Designing a nanobody against an HPt domain-containing protein from Actinoplanes

How can one binder satisfy a surface where acidic side chains, arginines and small hydrophobic patches lie close together? A charge that complements one part of the site may repel its neighbor, and covering a polar group costs it contact with water. This site, on an HPt domain-containing protein from Actinoplanes, poses that problem across helices and a loop. All structures and outcomes here are computed predictions, plausible but untested by experiment.

The target sequence: MTADTSPPDIKAHLPEADAIVDALPWKLGDTDAERRRARGRVASLAHQVAGLLAVGWQVEEIRTALADSPTAADAPDPAAQEKRWRSALKQARHVKREAERPPWRPSD

The starting nanobody: QVQLVESGGGLVQAGDSLRLSCAASGRTSSIKAMAWFRQAPGKEREFVAAIRWRLGTTYYADSVRGRFTISKDNAKNTVNLRMNSLKSEDTAIYYCAAQGGEYSGNVLLEENYNYWGQGTQVTVSS

Numbering runs sequentially along each chain, without an antibody scheme. Initially, the binder's CDR2 loop meets target Pro15, Asp18, Ala19, Asp22, Leu24, Leu28 and Val42, while CDR3 lies against target Pro15 and Glu16. Each round edits the binder and compares the result with the parent sequence, the best design so far.

What does Gly56→Glu do in CDR2, where the glycine makes no lasting target contact? It is predicted to stabilize the complex greatly and is carried forward. Glu56 forms a salt bridge with target Arg39, and binder Arg54 gains one with target Asp22. The acid probably supplies a missing partner for a positive charge on the target.

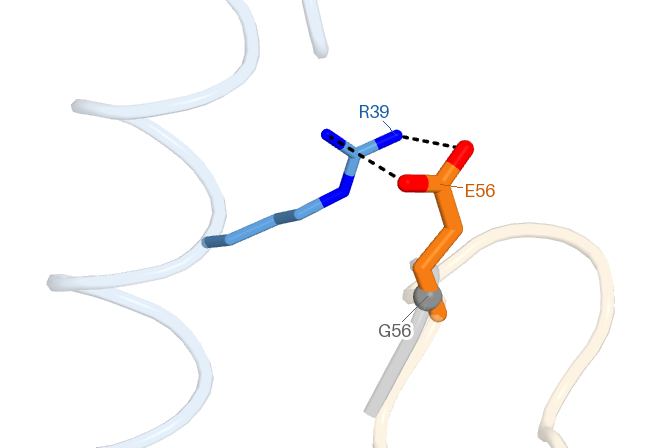
Gly56→Glu beside target Arg39, with the old side chain gray, the new one orange and target residues blue, as in all close-ups. Each close-up shows one of several predicted models, with close polar atoms joined by dashes; some don't hold up in repeat predictions, and the text doesn't count them.

How does Leu55→Ile fare, given that this CDR2 leucine touches target Asp22, Leu28 and Val42 and hydrogen-bonds through its backbone to Arg39? The variant is inferior by the score and is set aside. Isoleucine keeps all those contacts, so they do not explain the difference.

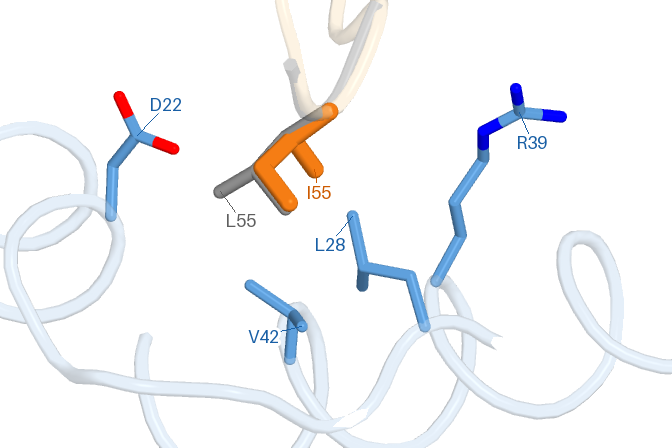
Leu55→Ile with target Asp22, Leu28, Arg39 and Val42.

What follows from Thr57→Lys + Ser104→Tyr? Thr57 in CDR2 only grazes target Asp18, and Ser104 in CDR3 hydrogen-bonds to target Asp22. The pair is predicted to be beneficial, and both edits enter the parent sequence. Lys57 forms a salt bridge with Asp18, while Tyr104 lies against target Ala19, Asp22 and Ala23. Charge pairing and a ring covering small alanines are both plausible gains, but their shares cannot be separated.

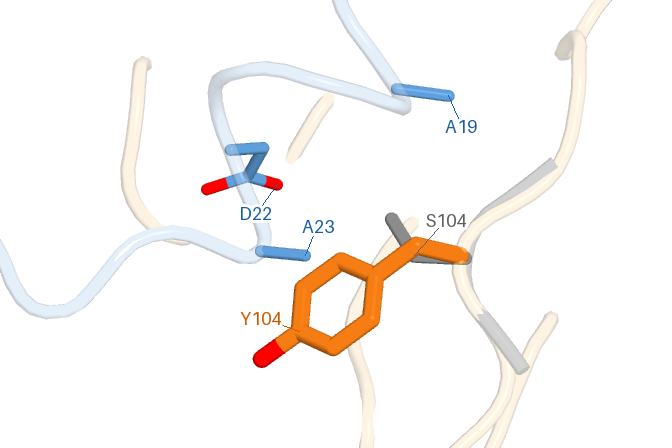
Ser104→Tyr with target Ala19, Asp22 and Ala23.

What is the effect of Arg54→Lys + Leu55→Pro in CDR2? Arg54 hydrogen-bonds to the target backbone at Asp22 and Leu24, pairs with Asp22's charge and touches Leu28. Leu55 meets target Asp22 and Val42, and both residues bond to Arg39 through their backbones. The edits are predicted to be strongly deleterious, and the binder cannot be placed reliably. Lysine offers fewer hydrogen bonds than arginine and proline constrains the backbone, so either could be responsible.

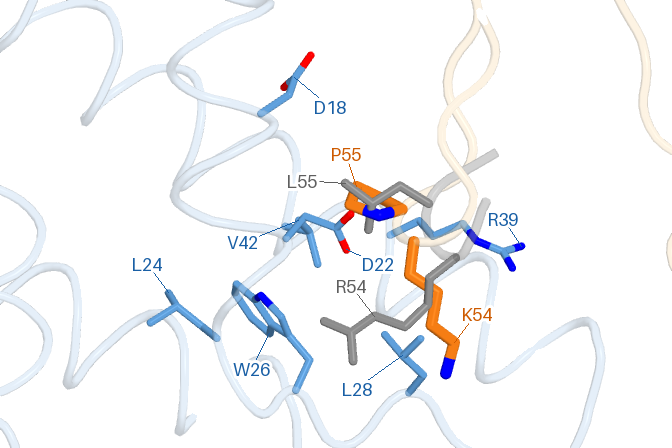
Arg54→Lys + Leu55→Pro, laid onto the parent's pose, near target Asp22, Leu24, Leu28 and Arg39.

What happens with Lys57→Phe, at the position that forms a salt bridge with target Asp18? A large destabilization is predicted. Phe57 touches target Val42 instead, and binder Leu55 reaches Leu28, but binder Arg54 loses its Asp22 salt bridge and its contacts with Leu28 and Arg39. In this loop, the ring's hydrophobic contact apparently fails to repay those losses.

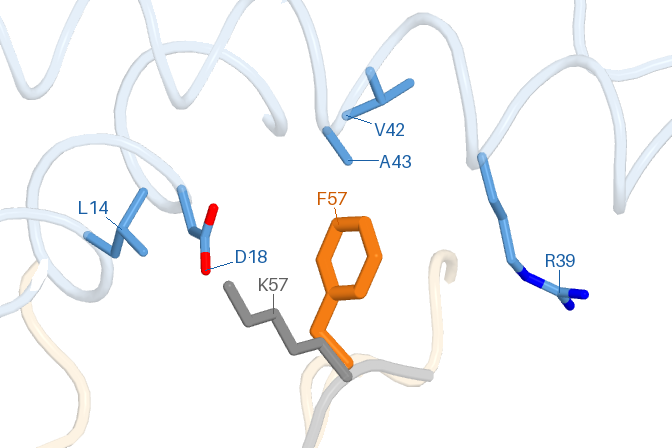
Lys57→Phe with target Asp18, Arg39, Val42 and Ala43.

How does the complex respond to Arg52→Tyr + Leu55→Met? Arg52 in CDR2 lies along target Asp18, Ala19 and Asp22, forming a salt bridge with the last, while Leu55 meets Asp22, Arg39 and Val42. By the score, this design is far inferior. Tyr52 hydrogen-bonds to the backbone of target Pro15 and Met55 adds contact with Asp18, yet the Asp22 salt bridges from both binder positions 52 and 54 disappear. Leaving that acid without countercharges may outweigh the additions.

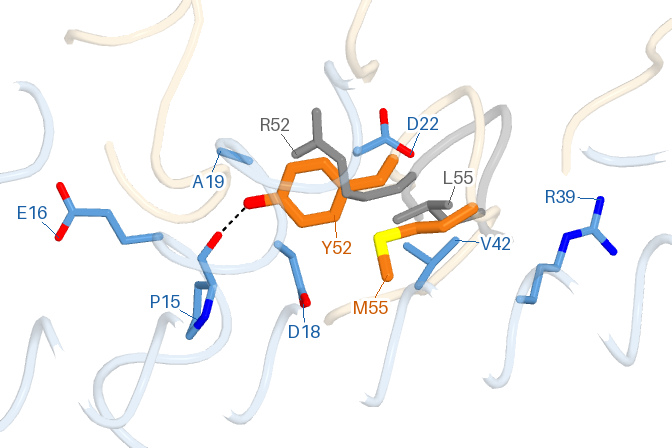
Arg52→Tyr + Leu55→Met near target Pro15, Asp18, Ala19, Asp22 and Val42.

What comes of Gly101→Glu, at a CDR3 position with no steady target contact? The prediction is strongly deleterious. Glu101 makes no steady contact either, but the interface shifts, and despite some new contacts, binder Arg52 loses its salt bridge with target Asp22. The effect seems indirect, perhaps through loop shape or extra negative charge facing a largely acidic site.

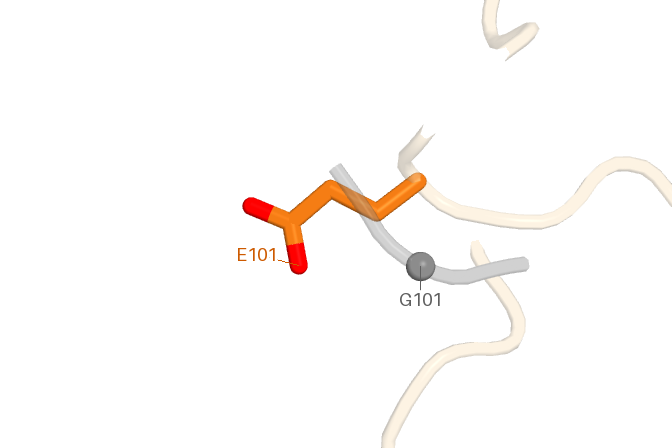
Gly101→Glu, with no target residue close enough to be drawn.

Where does Tyr59→Pro + Gly105→Phe lead? Tyr59 in CDR2 rests on target Pro15 and hydrogen-bonds to Asp18, while Gly105 in CDR3 brushes target Ala19. The pair is predicted to destabilize the complex severely, and no dependable binding geometry emerges. Proline removes both the aromatic ring and its hydroxyl, and phenylalanine may crowd the glycine's space.

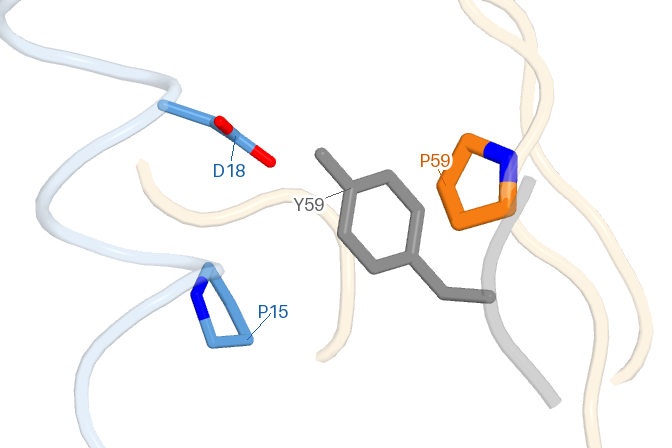
Tyr59→Pro with target Pro15 and Asp18.

What about Glu56→Gln + Tyr59→Asp, replacing the binder's salt bridge partner for target Arg39 and its tyrosine against Pro15 and Asp18? The result is far inferior by the score, with the binder's position uncertain. Glutamine cannot form a salt bridge, and Asp59 would bring like charge toward target Asp18. Either could account for the decline.

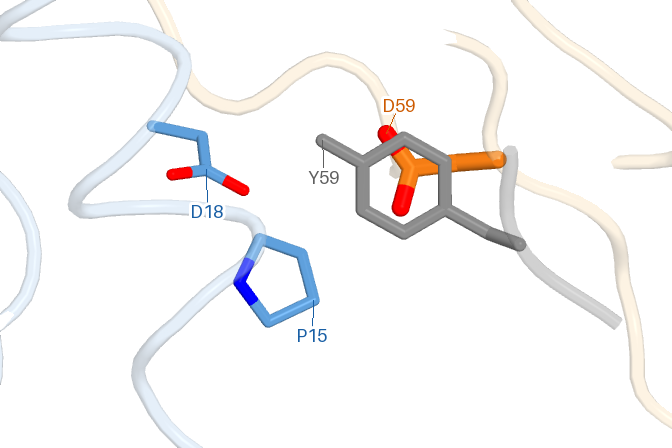
Tyr59→Asp with target Pro15 and Asp18.

How does Arg54→Asn affect a position that engages target Asp22, Leu24, Leu28 and Arg39? It is predicted to be highly deleterious. Asn54 keeps the Leu28 contact and the backbone bond to Arg39, but loses the salt bridge and the hydrogen bonds to the backbone of Asp22 and Leu24. Binder Leu55 also loses its bond to Arg39. A short, neutral amide evidently cannot match arginine's reach and charge.

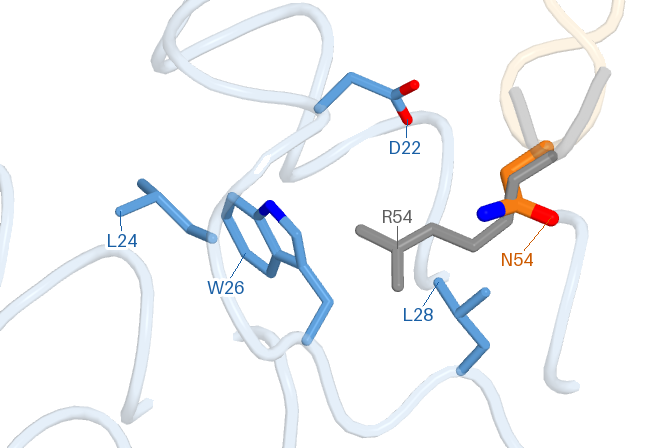
Arg54→Asn with target Asp22, Leu24, Trp26 and Leu28.

What does Arg52→Asn do where the arginine spans target Asp18 and Ala19 and pairs with Asp22? The model predicts a much less stable complex. Asn52 makes only glancing contact with Asp22, and binder Arg54 and Glu56 lose their bonds to target Arg39. This suggests that Arg52 both complements the acid and positions the rest of CDR2.

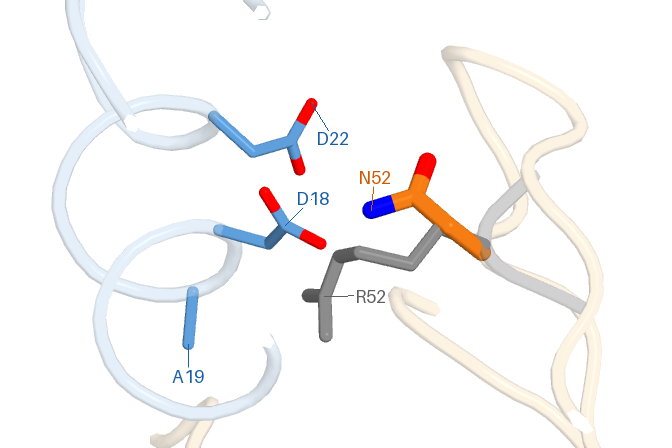
Arg52→Asn with target Asp18, Ala19 and Asp22.

What results from Leu55→Ile + Lys57→Phe, when Leu55 contacts target Asp22, Arg39 and Val42, and Lys57 pairs with Asp18? The combination is superior by the score and becomes the parent sequence. Ile55 retains Asp22 and Val42, while Phe57 spreads across target Asp18, Arg39, Val42 and Ala43. Binder positions 54 and 55 give up their backbone bonds to Arg39, but Arg54 keeps its salt bridge. Each edit was unfavorable alone, and only Ile55 distinguishes this design from the earlier Phe57 variant, so isoleucine's shape probably lets the ring settle between target side chains.

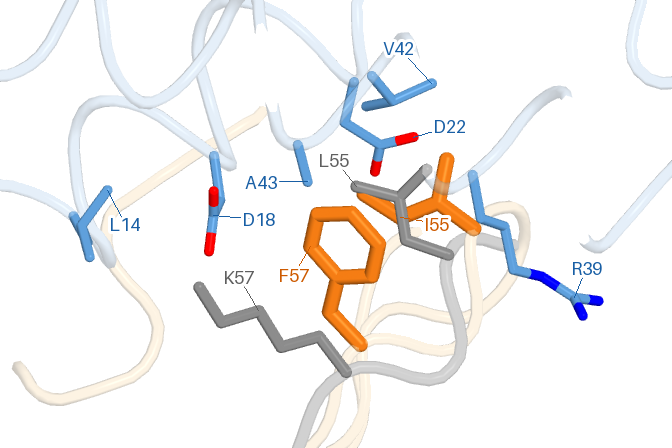
Leu55→Ile + Lys57→Phe near target Asp18, Asp22, Arg39, Val42 and Ala43.

How do Tyr104→Asp + Val107→Ile play out in CDR3, where Tyr104 covers target Asp22 and Ala23 and Val107 skims Pro15? They are predicted to destabilize the complex considerably. Asp104 finds a salt bridge with target Arg63, and Ile107 remains peripheral, but binder Asn106 loses contact with target Pro15 and Glu16. The new ion pair seems a poor exchange for the surface CDR3 gives up.

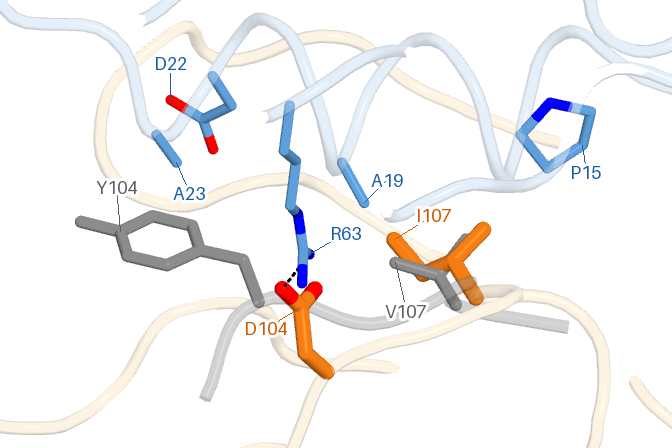
Tyr104→Asp + Val107→Ile near target Pro15, Asp22, Ala23 and Arg63.

What is the consequence of Arg54→Gly + Gly105→Asp? Arg54 engages target Asp22, Leu24 and Leu28, while Gly105 lightly meets Ala19. The variant is far inferior by the score, and its docking is unresolved. Glycine removes the side chain behind those CDR2 contacts, and Asp105 adds an acid near an acidic helix, so both may contribute.

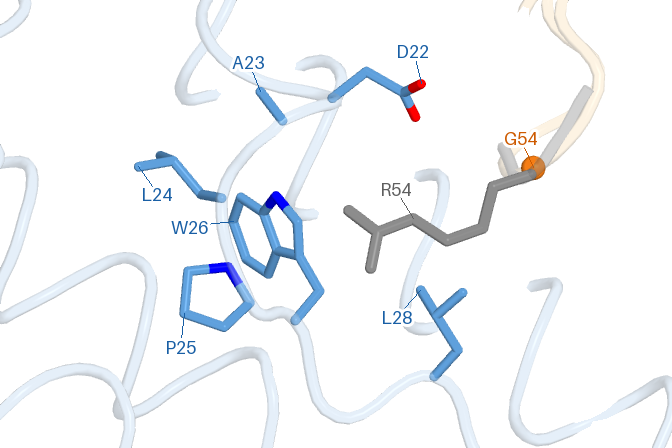
Arg54→Gly near target Asp22, Leu24 and Leu28.

How does Arg54→Ile + Ile55→Leu compare, with Arg54 bonded to target Asp22 and Leu24, and Ile55 against Asp22 and Val42? A strongly deleterious effect is predicted, with no trustworthy arrangement of the partners. Isoleucine cannot supply arginine's polar bonds, and the change at 55 restores the Leu55 and Phe57 combination that fared poorly before.

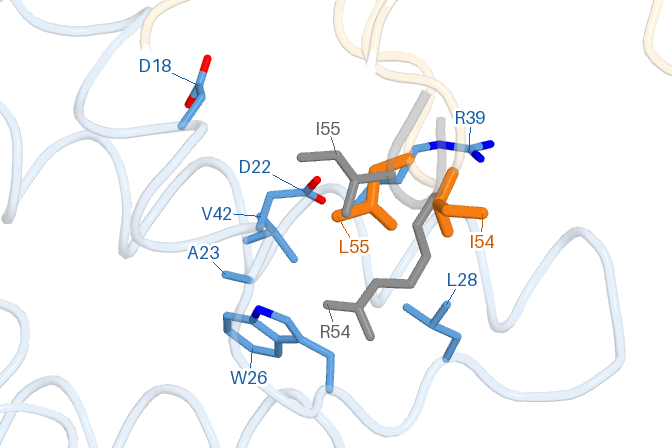
Arg54→Ile + Ile55→Leu near target Asp22, Leu28 and Val42.

What do Phe57→Ile + Tyr104→Thr bring, given that Phe57 touches target Asp18, Arg39, Val42 and Ala43, and Tyr104 touches Asp22 and Ala23? The pair is inferior by the score. Ile57 reaches only Asp18, and Thr104 just brushes target Arg63. Both smaller side chains cover less of the target, which probably explains the decline.

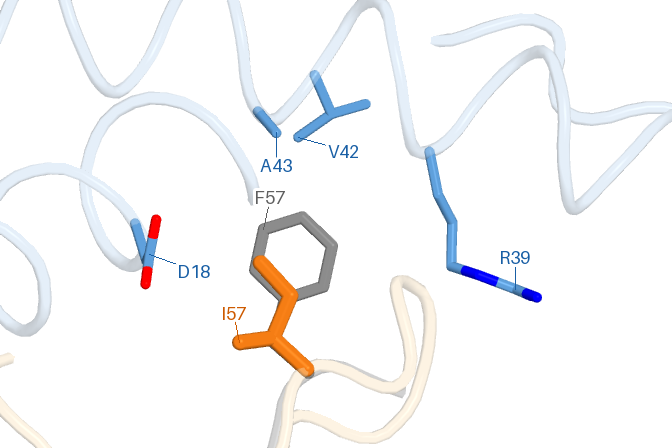
Phe57→Ile with target Asp18, Arg39, Val42 and Ala43.

What is the outcome of Ile55→Thr + Tyr104→Asn, where both old residues touch target Asp22, with Ile55 also on Val42 and Tyr104 on Ala23? The complex is predicted to be greatly destabilized. Thr55 keeps Val42 and hydrogen-bonds to target Asp18, while Asn104 makes only faint contacts. Binder Arg52 switches its salt bridge from Asp22 to Asp18, Phe57 loses target Arg39, and Asn106 loses target Glu16. The smaller, polar replacements appear to let the interface slip.

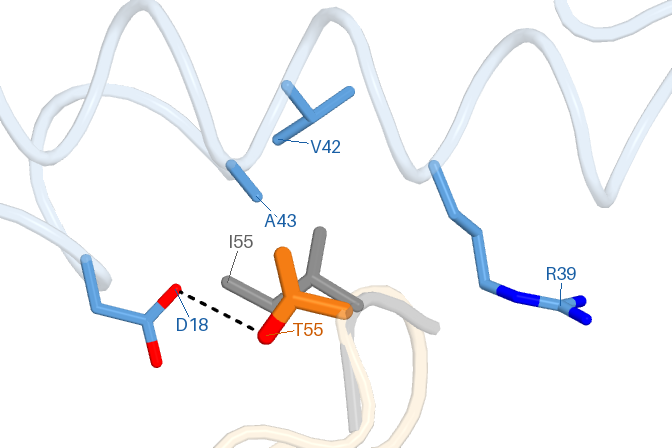
Ile55→Thr, with the parent laid onto the new pose, near target Asp18, Arg39, Val42 and Ala43.

How does Tyr104→Lys + Asn106→Tyr turn out, with Tyr104 on target Asp22 and Ala23 and Asn106 on Pro15 and Glu16? The design is far inferior by the score and yields no reliable model of the complex. Lysine lacks the flat ring and might be repelled by target Arg63, while tyrosine may be too bulky at binder position 106.

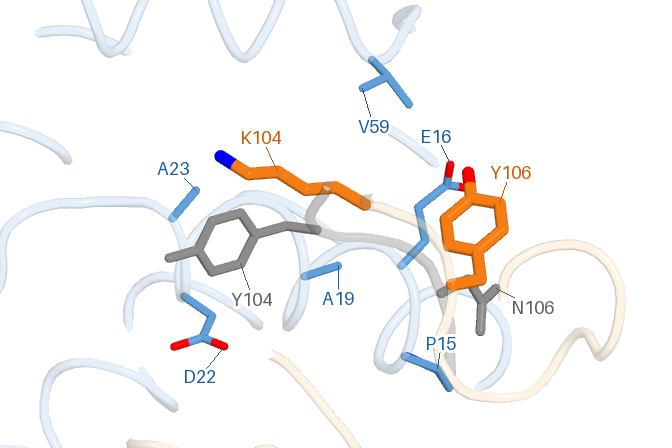
Tyr104→Lys + Asn106→Tyr, laid onto the parent's pose, near target Pro15, Glu16, Asp22 and Ala23.

What does Ile55→Phe + Asn106→Leu do, where Ile55 meets target Asp22 and Val42 and Asn106 meets Pro15 and Glu16? The edits are predicted to be very deleterious, leaving the binding mode in doubt. Another ring could crowd binder Phe57, and leucine removes a polar group beside target Glu16, though neither explanation is tested alone.

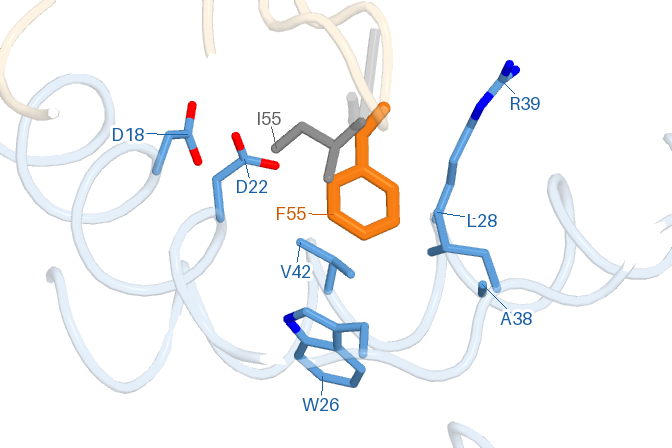
Ile55→Phe near target Asp22, Leu28, Arg39 and Val42.

The best design overall carries Leu55→Ile + Gly56→Glu + Thr57→Phe + Ser104→Tyr. It is far superior to the start by the score, and its interface is predicted with confidence.

Its sequence: QVQLVESGGGLVQAGDSLRLSCAASGRTSSIKAMAWFRQAPGKEREFVAAIRWRIEFTYYADSVRGRFTISKDNAKNTVNLRMNSLKSEDTAIYYCAAQGGEYYGNVLLEENYNYWGQGTQVTVSS

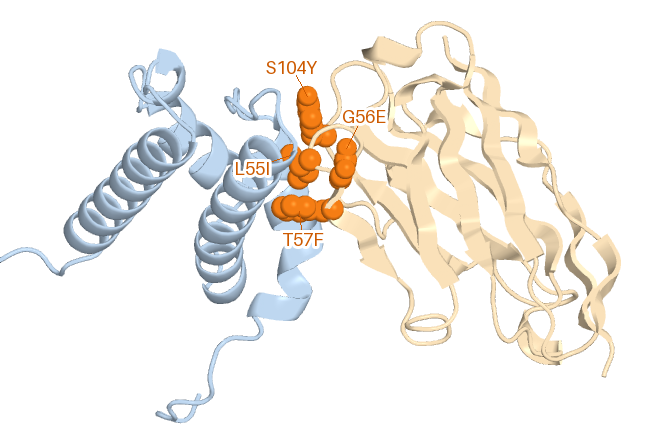
The final complex, with the target pale blue, the binder pale orange and side chains that differ from the start as orange spheres.

The predictions favor a binder whose CDR2 matches the target's charges: arginines at 52 and 54 for target Asp22, with Arg54 also reaching the target backbone, and glutamate at 56 for target Arg39. They favor Ile55 and Phe57 as a pair over target Val42, with the ring extending to Ala43. Around this core, the best design keeps Tyr59 against target Pro15 and Asp18, Tyr104 over Asp22 and Ala23, a compact Asn106 beside Pro15 and Glu16, and Leu108 on Pro15. Support for those outer positions is less direct, since 59, 104 and 106 change only alongside other edits and 108 is never varied.

The predictions argue against replacing either arginine, placing Phe57 beside Leu55, or putting glutamate at binder position 101. More tentatively, they discourage prolines in CDR2, shrinking the aromatic residues and replacing Gly105. A new hydrogen bond or salt bridge appears worthwhile only when the contacts around target Asp22 largely survive it.